Tuning an antibody Fv against pyridoxamine 5'-phosphate oxidase

The target is pyridoxamine 5'-phosphate oxidase from an unclassified Brooklawnia.

Target sequence: MTIPVDVDQLAKVLGRFGPGYLLTLKPPQADGPAVKVHCVDPVFDDGRLLVPCEHRSAIDNAGQDPRVTIVWPPLVHHGHSLIVDGSAAVHRDRLVVDIVGAILHRPDAHSDGPDWVFGD

Starting heavy chain (HC) and light chain (LC), each numbered sequentially: VH: EVKLLESGGGLVQPGGSQKLSCAASGFSFDGFRMSWVRQAPGKGLEWIGEIKAKTGETNYTPSLKDKFIISRDNAKNTLYLQMSKVRSEDTALYYCARGYNSALAYWGQGTTLTVSS VL: DIVMTQAAFSNPVTLGTSASISCRSSKSVLSDRGEYELYWYLQKPGQSPQLLIYQASNRFSGVPDRFSSSGSGTDFTLRISRVEAEDVGVYYCAQNLDGLTTFGGGTKLEIK

This is the structural model for those sequences.
Amino acid sequence: MTIPVDVDQLAKVLGRFGPGYLLTLKPPQADGPAVKVHCVDPVFDDGRLLVPCEHRSAIDNAGQDPRVTIVWPPLVHHGHSLIVDGSAAVHRDRLVVDIVGAILHRPDAHSDGPDWVFGD
Amino acid sequence: EVKLLESGGGLVQPGGSQKLSCAASGFSFDGFRMSWVRQAPGKGLEWIGEIKAKTGETNYTPSLKDKFIISRDNAKNTLYLQMSKVRSEDTALYYCARGYNSALAYWGQGTTLTVSS
Amino acid sequence: DIVMTQAAFSNPVTLGTSASISCRSSKSVLSDRGEYELYWYLQKPGQSPQLLIYQASNRFSGVPDRFSSSGSGTDFTLRISRVEAEDVGVYYCAQNLDGLTTFGGGTKLEIK
């Protein structure tokens, strides 16, 4: 089950989650898994996500391929995950992520968890 | 739907003070920078300043820095513009605007301040 | 302060043809992120301004693809292909380098 999230509401949606996980793409010929994952605390600011990230591999990967995904797990059992796809630019010690799309997602097997209700 | 509604304009005496408000709805107010822009009758747009979403930091057009104070109340979804020592050249339509990637993406209809002698 | 310069009037255009509006900044509007902090707004008669283009080349949501912007450094052009009657108004460029916004004087688009 997928629910689109408008950028105009994303700051409020983020307030219902804990830390996120940043996925970056390794170079095509790198050994091992294609994706590197780091725990991050992204901040929504004026239509972008600011991702403080001191991990060199995430910064290097984003510099080579700007496609990134950030996933926030639900804080409640069988709740929704927040998934944001974006395009990252490296700026100093952080990533500035232009948002391509944002969704709330859970598998059908988790439909016994609470429904998502927008609003305050 | 993003909505911005300015208020607090009207007739003000020269040398006086005025506070304008901008009521916001339809978006996560505390996630976006907010700005004030004015337009004197028959003239172009003049940026007054902005206030950041997270830090509350303000920036102003340098020549206007001592005349205006921008503030926001995120609990009330309201942007404010405090003016002091108004003069006839401050007669204008005052817009509030919501940011998006540093642009002024959504604008209110404006509220008119008239400074008369 | 960065001064934004525009001609006050464009050449009048025939409906369905192309128009171009120029904007020049007094210094480069390239940020340390590598983005041009150049913005285009339209103010139709009796209306509030509306955003057309942000960061030199990105159309804002809902803006028709007949609007485009080109340029670099200090010289930028807004192009409107297939001009329609609803495109009449005053076009402003603006820069937002270092958190300070300045508008150009505006260019009035006129239809023949």

All structures and effects here are computed, not measured: a prediction model builds each complex and rates its interface.

1. Problem: What does HC K54L, in CDR-H2, do to the starting design? Solution: The variant is predicted to bind better and becomes the reference, the design on which further swaps are made. HC Lys54 rests against target Val43, while leucine reaches both Val43 and Asp45. A branched, nonpolar side chain probably suits the valine better than a flexible, charged one.

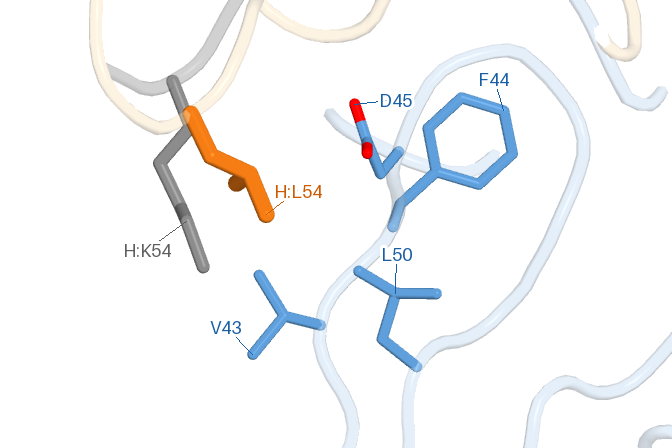
HC K54L near target Val43 and Asp45, with the old side chain gray, the new one orange and target residues blue. These views use one predicted model apiece and draw its polar contacts as dashes; some don't hold up in repeat predictions, and the text doesn't count them.

2. Problem: What happens when HC F32Y adds a hydroxyl to a CDR-H1 ring? Solution: The modelled interface deteriorates sharply, and the swap is dropped. HC Phe32 nestles against target Asp8, Phe44 and Asp46, bridging a helix, a strand and a loop. With tyrosine, the antibody cannot be placed reliably, perhaps because this site has no room for the hydroxyl.

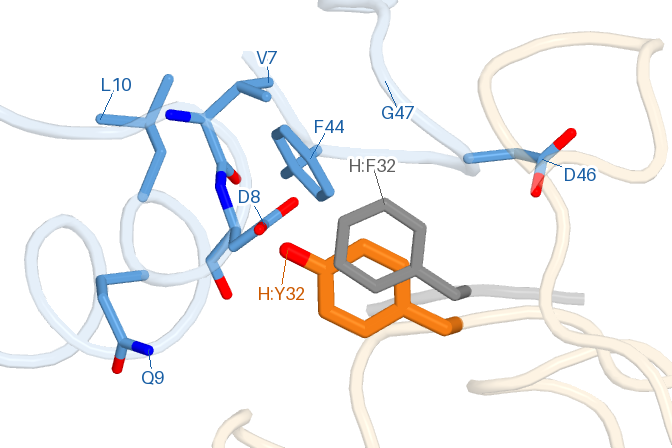
HC F32Y overlaid on the reference pose, among target Asp8, Phe44 and Asp46.

3. Problem: How does a positive charge at that position, HC F32K, fare? Solution: It is predicted to bind far worse, so phenylalanine stays. Lysine might seem a match for target Asp8 and Asp46, yet no dependable binding arrangement emerges. Taken with the tyrosine result, this suggests that the site needs a nonpolar ring despite its acidic neighbors.

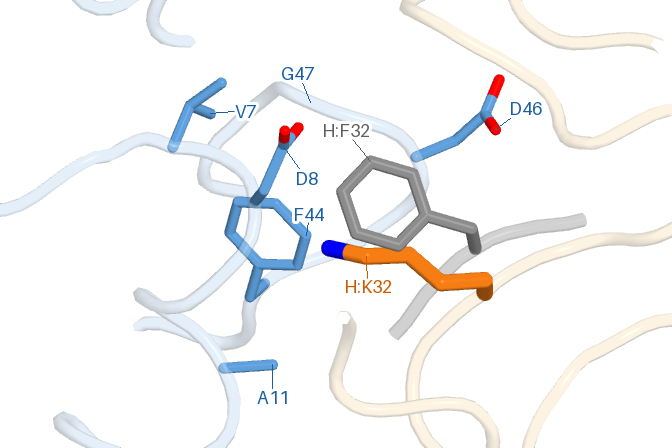
HC F32K laid onto the reference pose, beside target Asp8, Phe44 and Asp46.

4. Problem: What follows from HC R98L, at the base of CDR-H3? Solution: The swap is predicted to diminish binding greatly and is set aside. HC Arg98 forms a salt bridge with target Asp8, which leucine cannot do. The variant's placement is uncertain, but the likely cost is a charge pair that anchors the target helix.

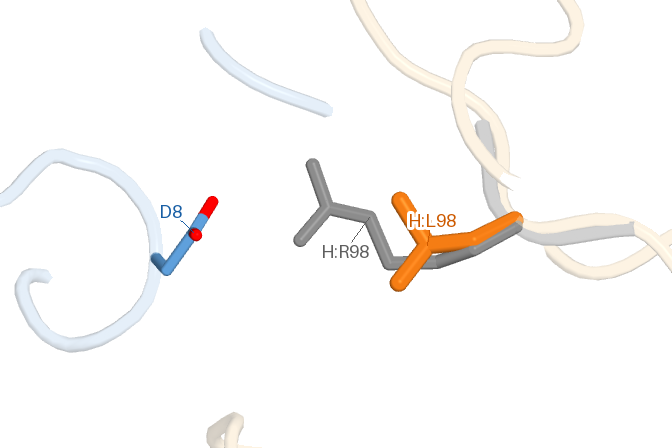
HC R98L superimposed on the reference pose, next to target Asp8.

5. Problem: What is the effect of one added methyl group, HC S28T, in CDR-H1? Solution: The design is predicted to bind worse, and serine remains. The HC Ser28 side chain hydrogen-bonds to the backbone of target Asp8, Gln9 and Lys12. Threonine still bonds to Asp8 and Gln9 but misses the backbone of Gln9 and Lys12, possibly because its branch restricts the hydroxyl. HC Asn101 also loses a hydrogen bond to target Asp46.

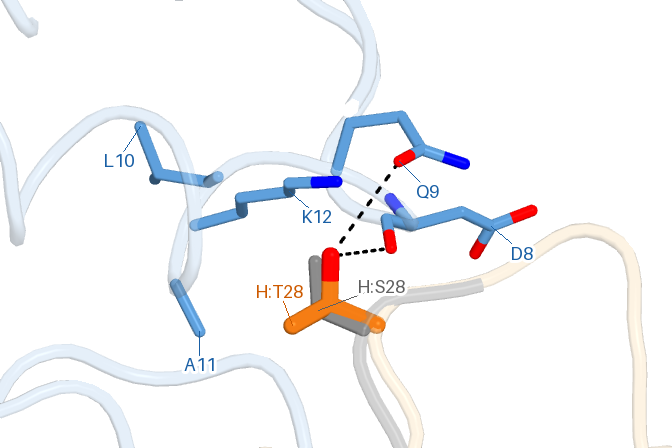
HC S28T against target Asp8, Gln9, Ala11 and Lys12.

6. Problem: What if HC N101D turns a CDR-H3 amide into an acid? Solution: The modelled interface deteriorates severely, leaving the reference as it is. HC Asn101 holds target Asp46 through backbone hydrogen bonds and leans on Arg48. The aspartate variant has no trustworthy pose; repulsion from target Asp46 and Asp98 may outweigh any attraction to Arg48.

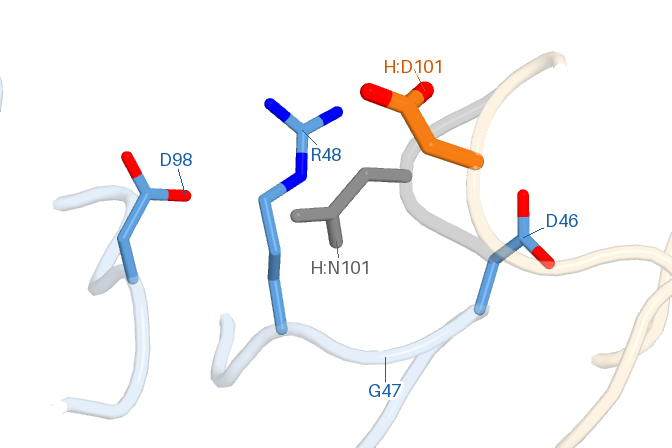
HC N101D with target Asp46, Arg48 and Asp98.

7. Problem: How does HC Y106E, at the end of CDR-H3, turn out? Solution: It is predicted to bind much worse and is not kept. HC Tyr106 only grazes target Asp8, and glutamate finds no stable partner. HC Leu54 parts from target Asp45, while HC Asn101 and Ser102 each lose a hydrogen bond to target Asp46. The tyrosine may support the loop's shape, or the new charge may repel Asp8.

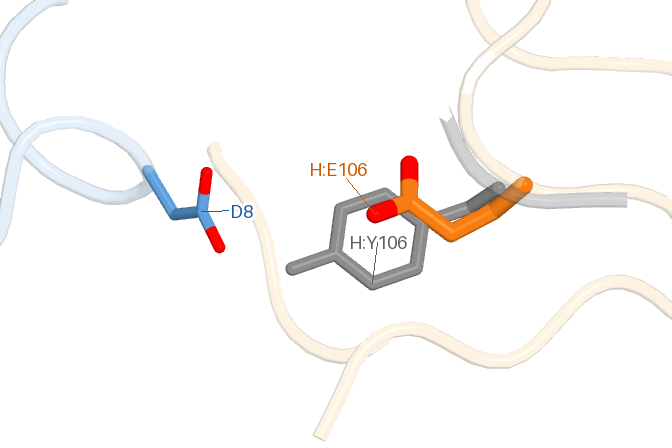
HC Y106E and target Asp8.

8. Problem: What comes of giving a CDR-H3 glycine a side chain, with HC G99D? Solution: This is predicted to diminish binding steeply, so glycine is retained. HC Gly99 lightly brushes target Asp46, and with aspartate the model cannot settle on a complex. Crowding, altered loop geometry and repulsion between the acids are all plausible causes.

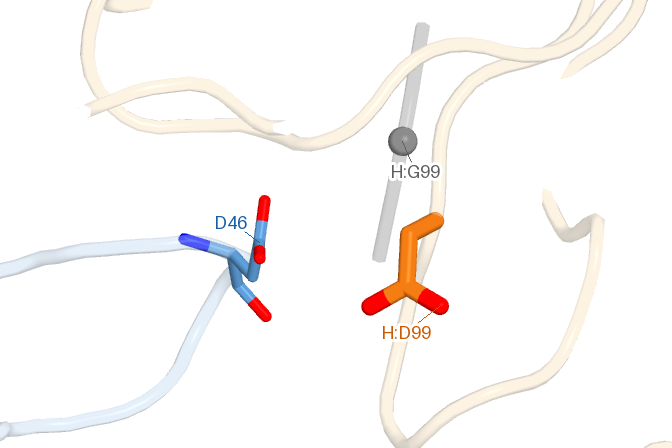
HC G99D beside target Asp46.

9. Problem: What does removing a charge from CDR-L1, with LC D32Q, do? Solution: The modelled interface deteriorates, and the reference stands. LC Asp32 hydrogen-bonds to target His91, whereas glutamine makes no lasting contact. The short acid probably fits this edge of the site, next to positive target Arg92, better than a longer, neutral amide.

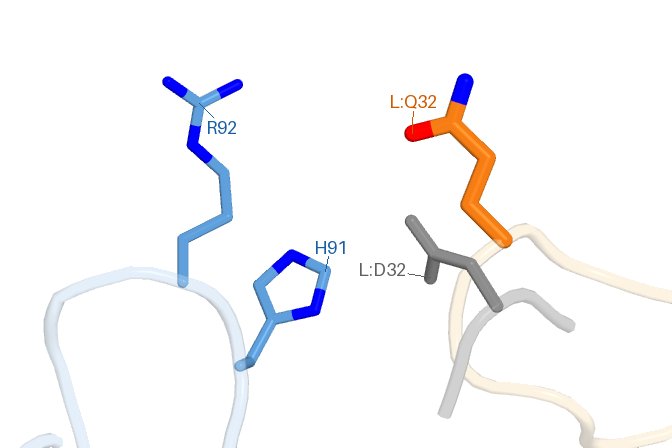
LC D32Q near target His91 and Arg92.

10. Problem: How does a long, basic side chain in CDR-H3, HC N101R, compare with the reference? Solution: It is predicted to boost binding, and the reference now carries HC K54L+N101R. Arginine preserves the backbone hydrogen bonds to target Asp46 and extends to form a salt bridge with target Asp98. That gain apparently outweighs lying close to positive target Arg48, and it agrees with the poor showing of aspartate in round 6.

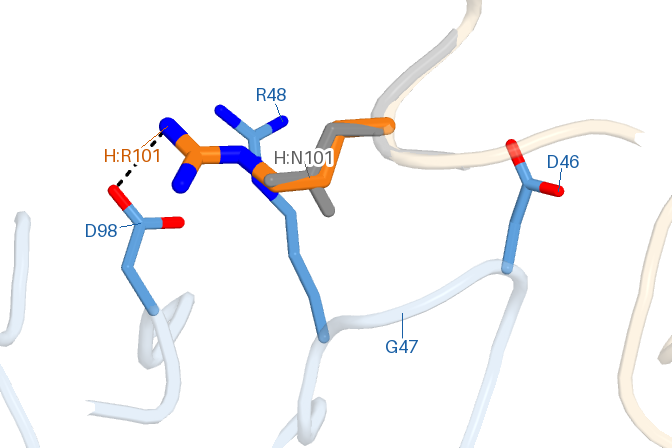
HC N101R among target Asp46, Arg48 and Asp98.

11. Problem: What results from reversing a charge in CDR-L1, with LC R33E? Solution: The variant is predicted to bind worse and is discarded. LC Arg33 lies against target His91 and Val96, near the like charge of Arg48. Glutamate gains a salt bridge to Arg48 and a hydrogen bond to His91, but leaves Val96. Meanwhile LC Glu35 loses its bridge to Arg48, and LC Asp32 its bond to His91, so the new residue seems merely to take its neighbors' partners.

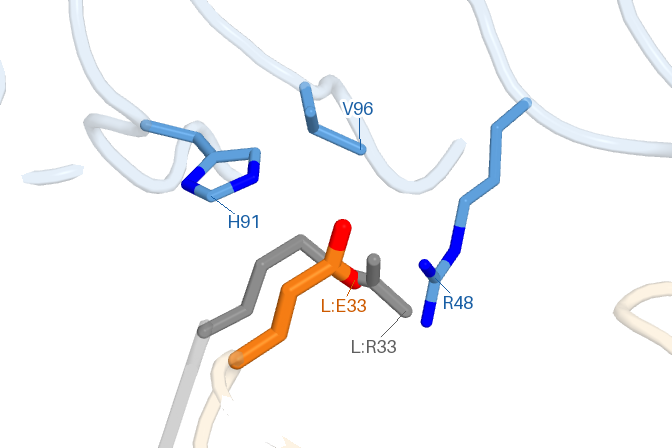
LC R33E with target Arg48, His91 and Val96.

12. Problem: What happens when HC G31L puts a nonpolar side chain into CDR-H1? Solution: The modelled interface deteriorates greatly, and glycine stays. The backbone of HC Gly31 hydrogen-bonds directly to that of target Asp46. Leucine yields no reliable complex, suggesting that its bulk prevents this close approach.

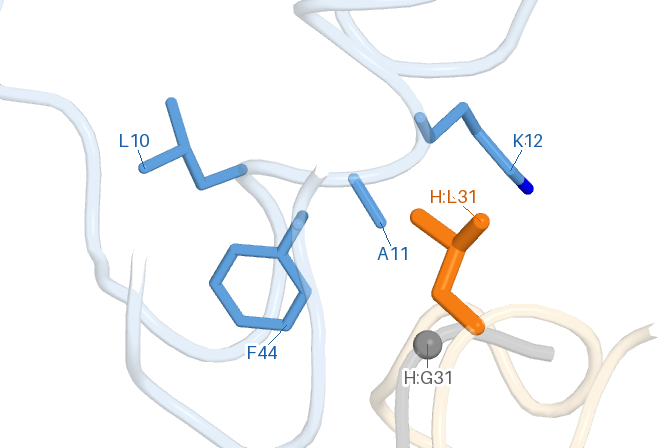
HC G31L overlaid on the reference pose, near target Ala11, Lys12 and Phe44.

13. Problem: How does an acid in CDR-H1, HC S28D, fare? Solution: It is predicted to bind far worse and goes no further. Aspartate keeps the backbone pairing with target Asp8 and a bond to the Lys12 backbone, but lacks serine's side-chain bonds to Asp8 and Gln9. HC Gly26 also lets go of Gln9, and a new bond from HC Arg101 to the backbone of target Ile99 does not compensate. As in round 5, a small, unbranched hydrogen-bond donor seems preferred.

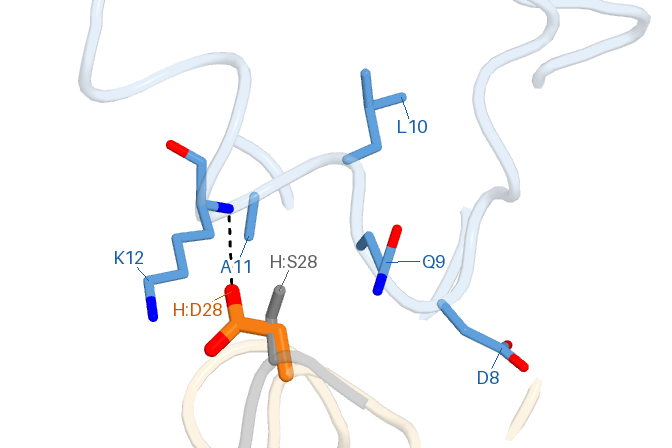
HC S28D alongside target Asp8, Gln9, Ala11 and Lys12.

14. Problem: What does a smaller ring in CDR-H3, HC Y100H, bring? Solution: The swap is predicted to diminish binding, so tyrosine is kept. HC Tyr100 lies against target Gly47, while histidine only skims Val7, Asp46 and Gly47. The bond between LC Asp32 and target His91 also disappears. Glycine leaves its backbone exposed, and the larger ring probably covers it better.

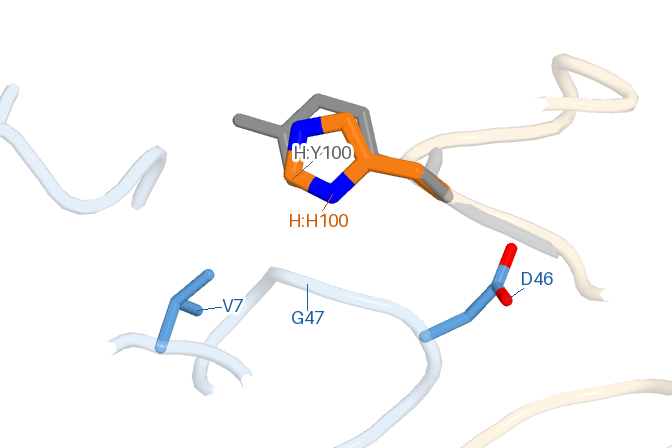
HC Y100H by target Val7, Asp46 and Gly47.

15. Problem: What about a polar amide in CDR-H1, with HC G31N? Solution: This design is predicted to bind much worse, and the reference is unchanged. Where glycine pairs with the backbone of target Asp46, asparagine gives no convincing pose. Since polar and nonpolar replacements both suffer, glycine's small size or backbone freedom is probably what matters.

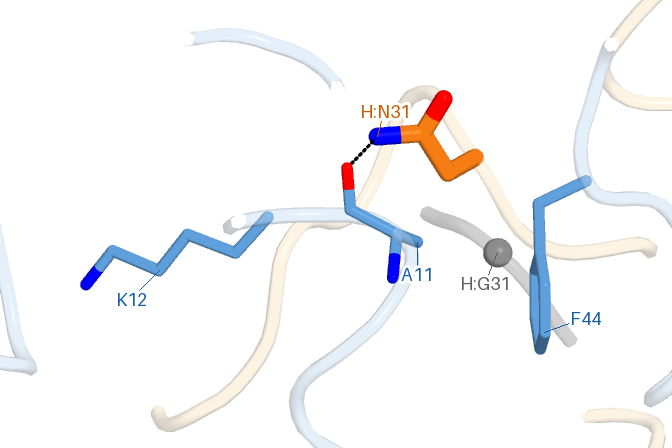
HC G31N laid onto the reference pose, by target Ala11, Lys12 and Phe44.

16. Problem: What is the effect of HC R33T, which shortens and neutralizes a CDR-H1 side chain? Solution: Predicted binding is about the same, and the reference keeps arginine. Threonine gives up the salt bridge and packing with target Asp46 but retains the backbone hydrogen bond to it. LC Gln55 also loses its bond to target Arg48. The backbone may therefore matter more here than the charge.

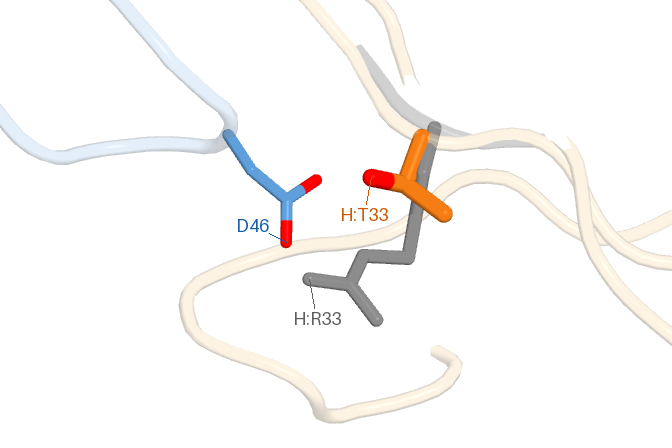
HC R33T next to target Asp46.

The best design overall carries HC K54L+N101R. It is predicted to bind far better than the starting design, and its interface is modelled with confidence.

Final sequences: VH: EVKLLESGGGLVQPGGSQKLSCAASGFSFDGFRMSWVRQAPGKGLEWIGEIKALTGETNYTPSLKDKFIISRDNAKNTLYLQMSKVRSEDTALYYCARGYRSALAYWGQGTTLTVSS VL: DIVMTQAAFSNPVTLGTSASISCRSSKSVLSDRGEYELYWYLQKPGQSPQLLIYQASNRFSGVPDRFSSSGSGTDFTLRISRVEAEDVGVYYCAQNLDGLTTFGGGTKLEIK

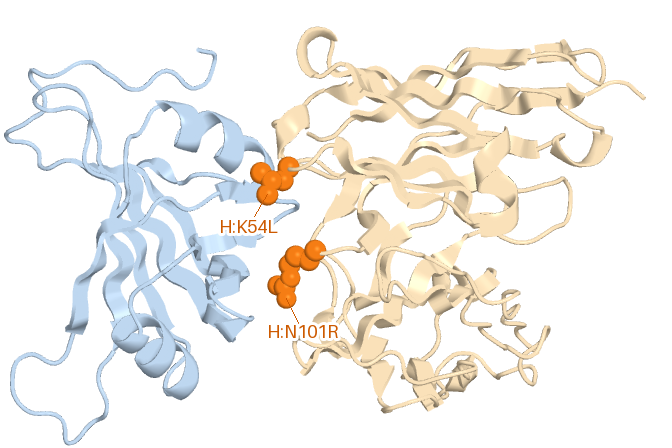
The whole final complex, with the target pale blue, the binder pale orange and the HC Leu54 and Arg101 side chains as orange spheres.

The predictions favor a binder that grips the target's helix around Asp8 and its loop around Asp46, largely through CDR-H1 and CDR-H3. At the helix, they call for the small hydroxyl of HC Ser28 and the positive charge of HC Arg98. At the loop, they favor glycine at HC 31 and 99, a broad ring at HC 100 and intact backbone hydrogen bonds to Asp46. The plain ring of HC Phe32 spans both regions.

The predicted gains lie beside this core: leucine at HC 54 against target Val43, and arginine at HC 101 reaching target Asp98. LC Asp32 and Arg33 are each preferred over the replacement tried, while HC 33 tolerates threonine.

The predictions argue against new acids at HC 28, 99, 101 or 106, added bulk at HC 31, polar groups at HC 32, and new charge pairs that only displace existing ones.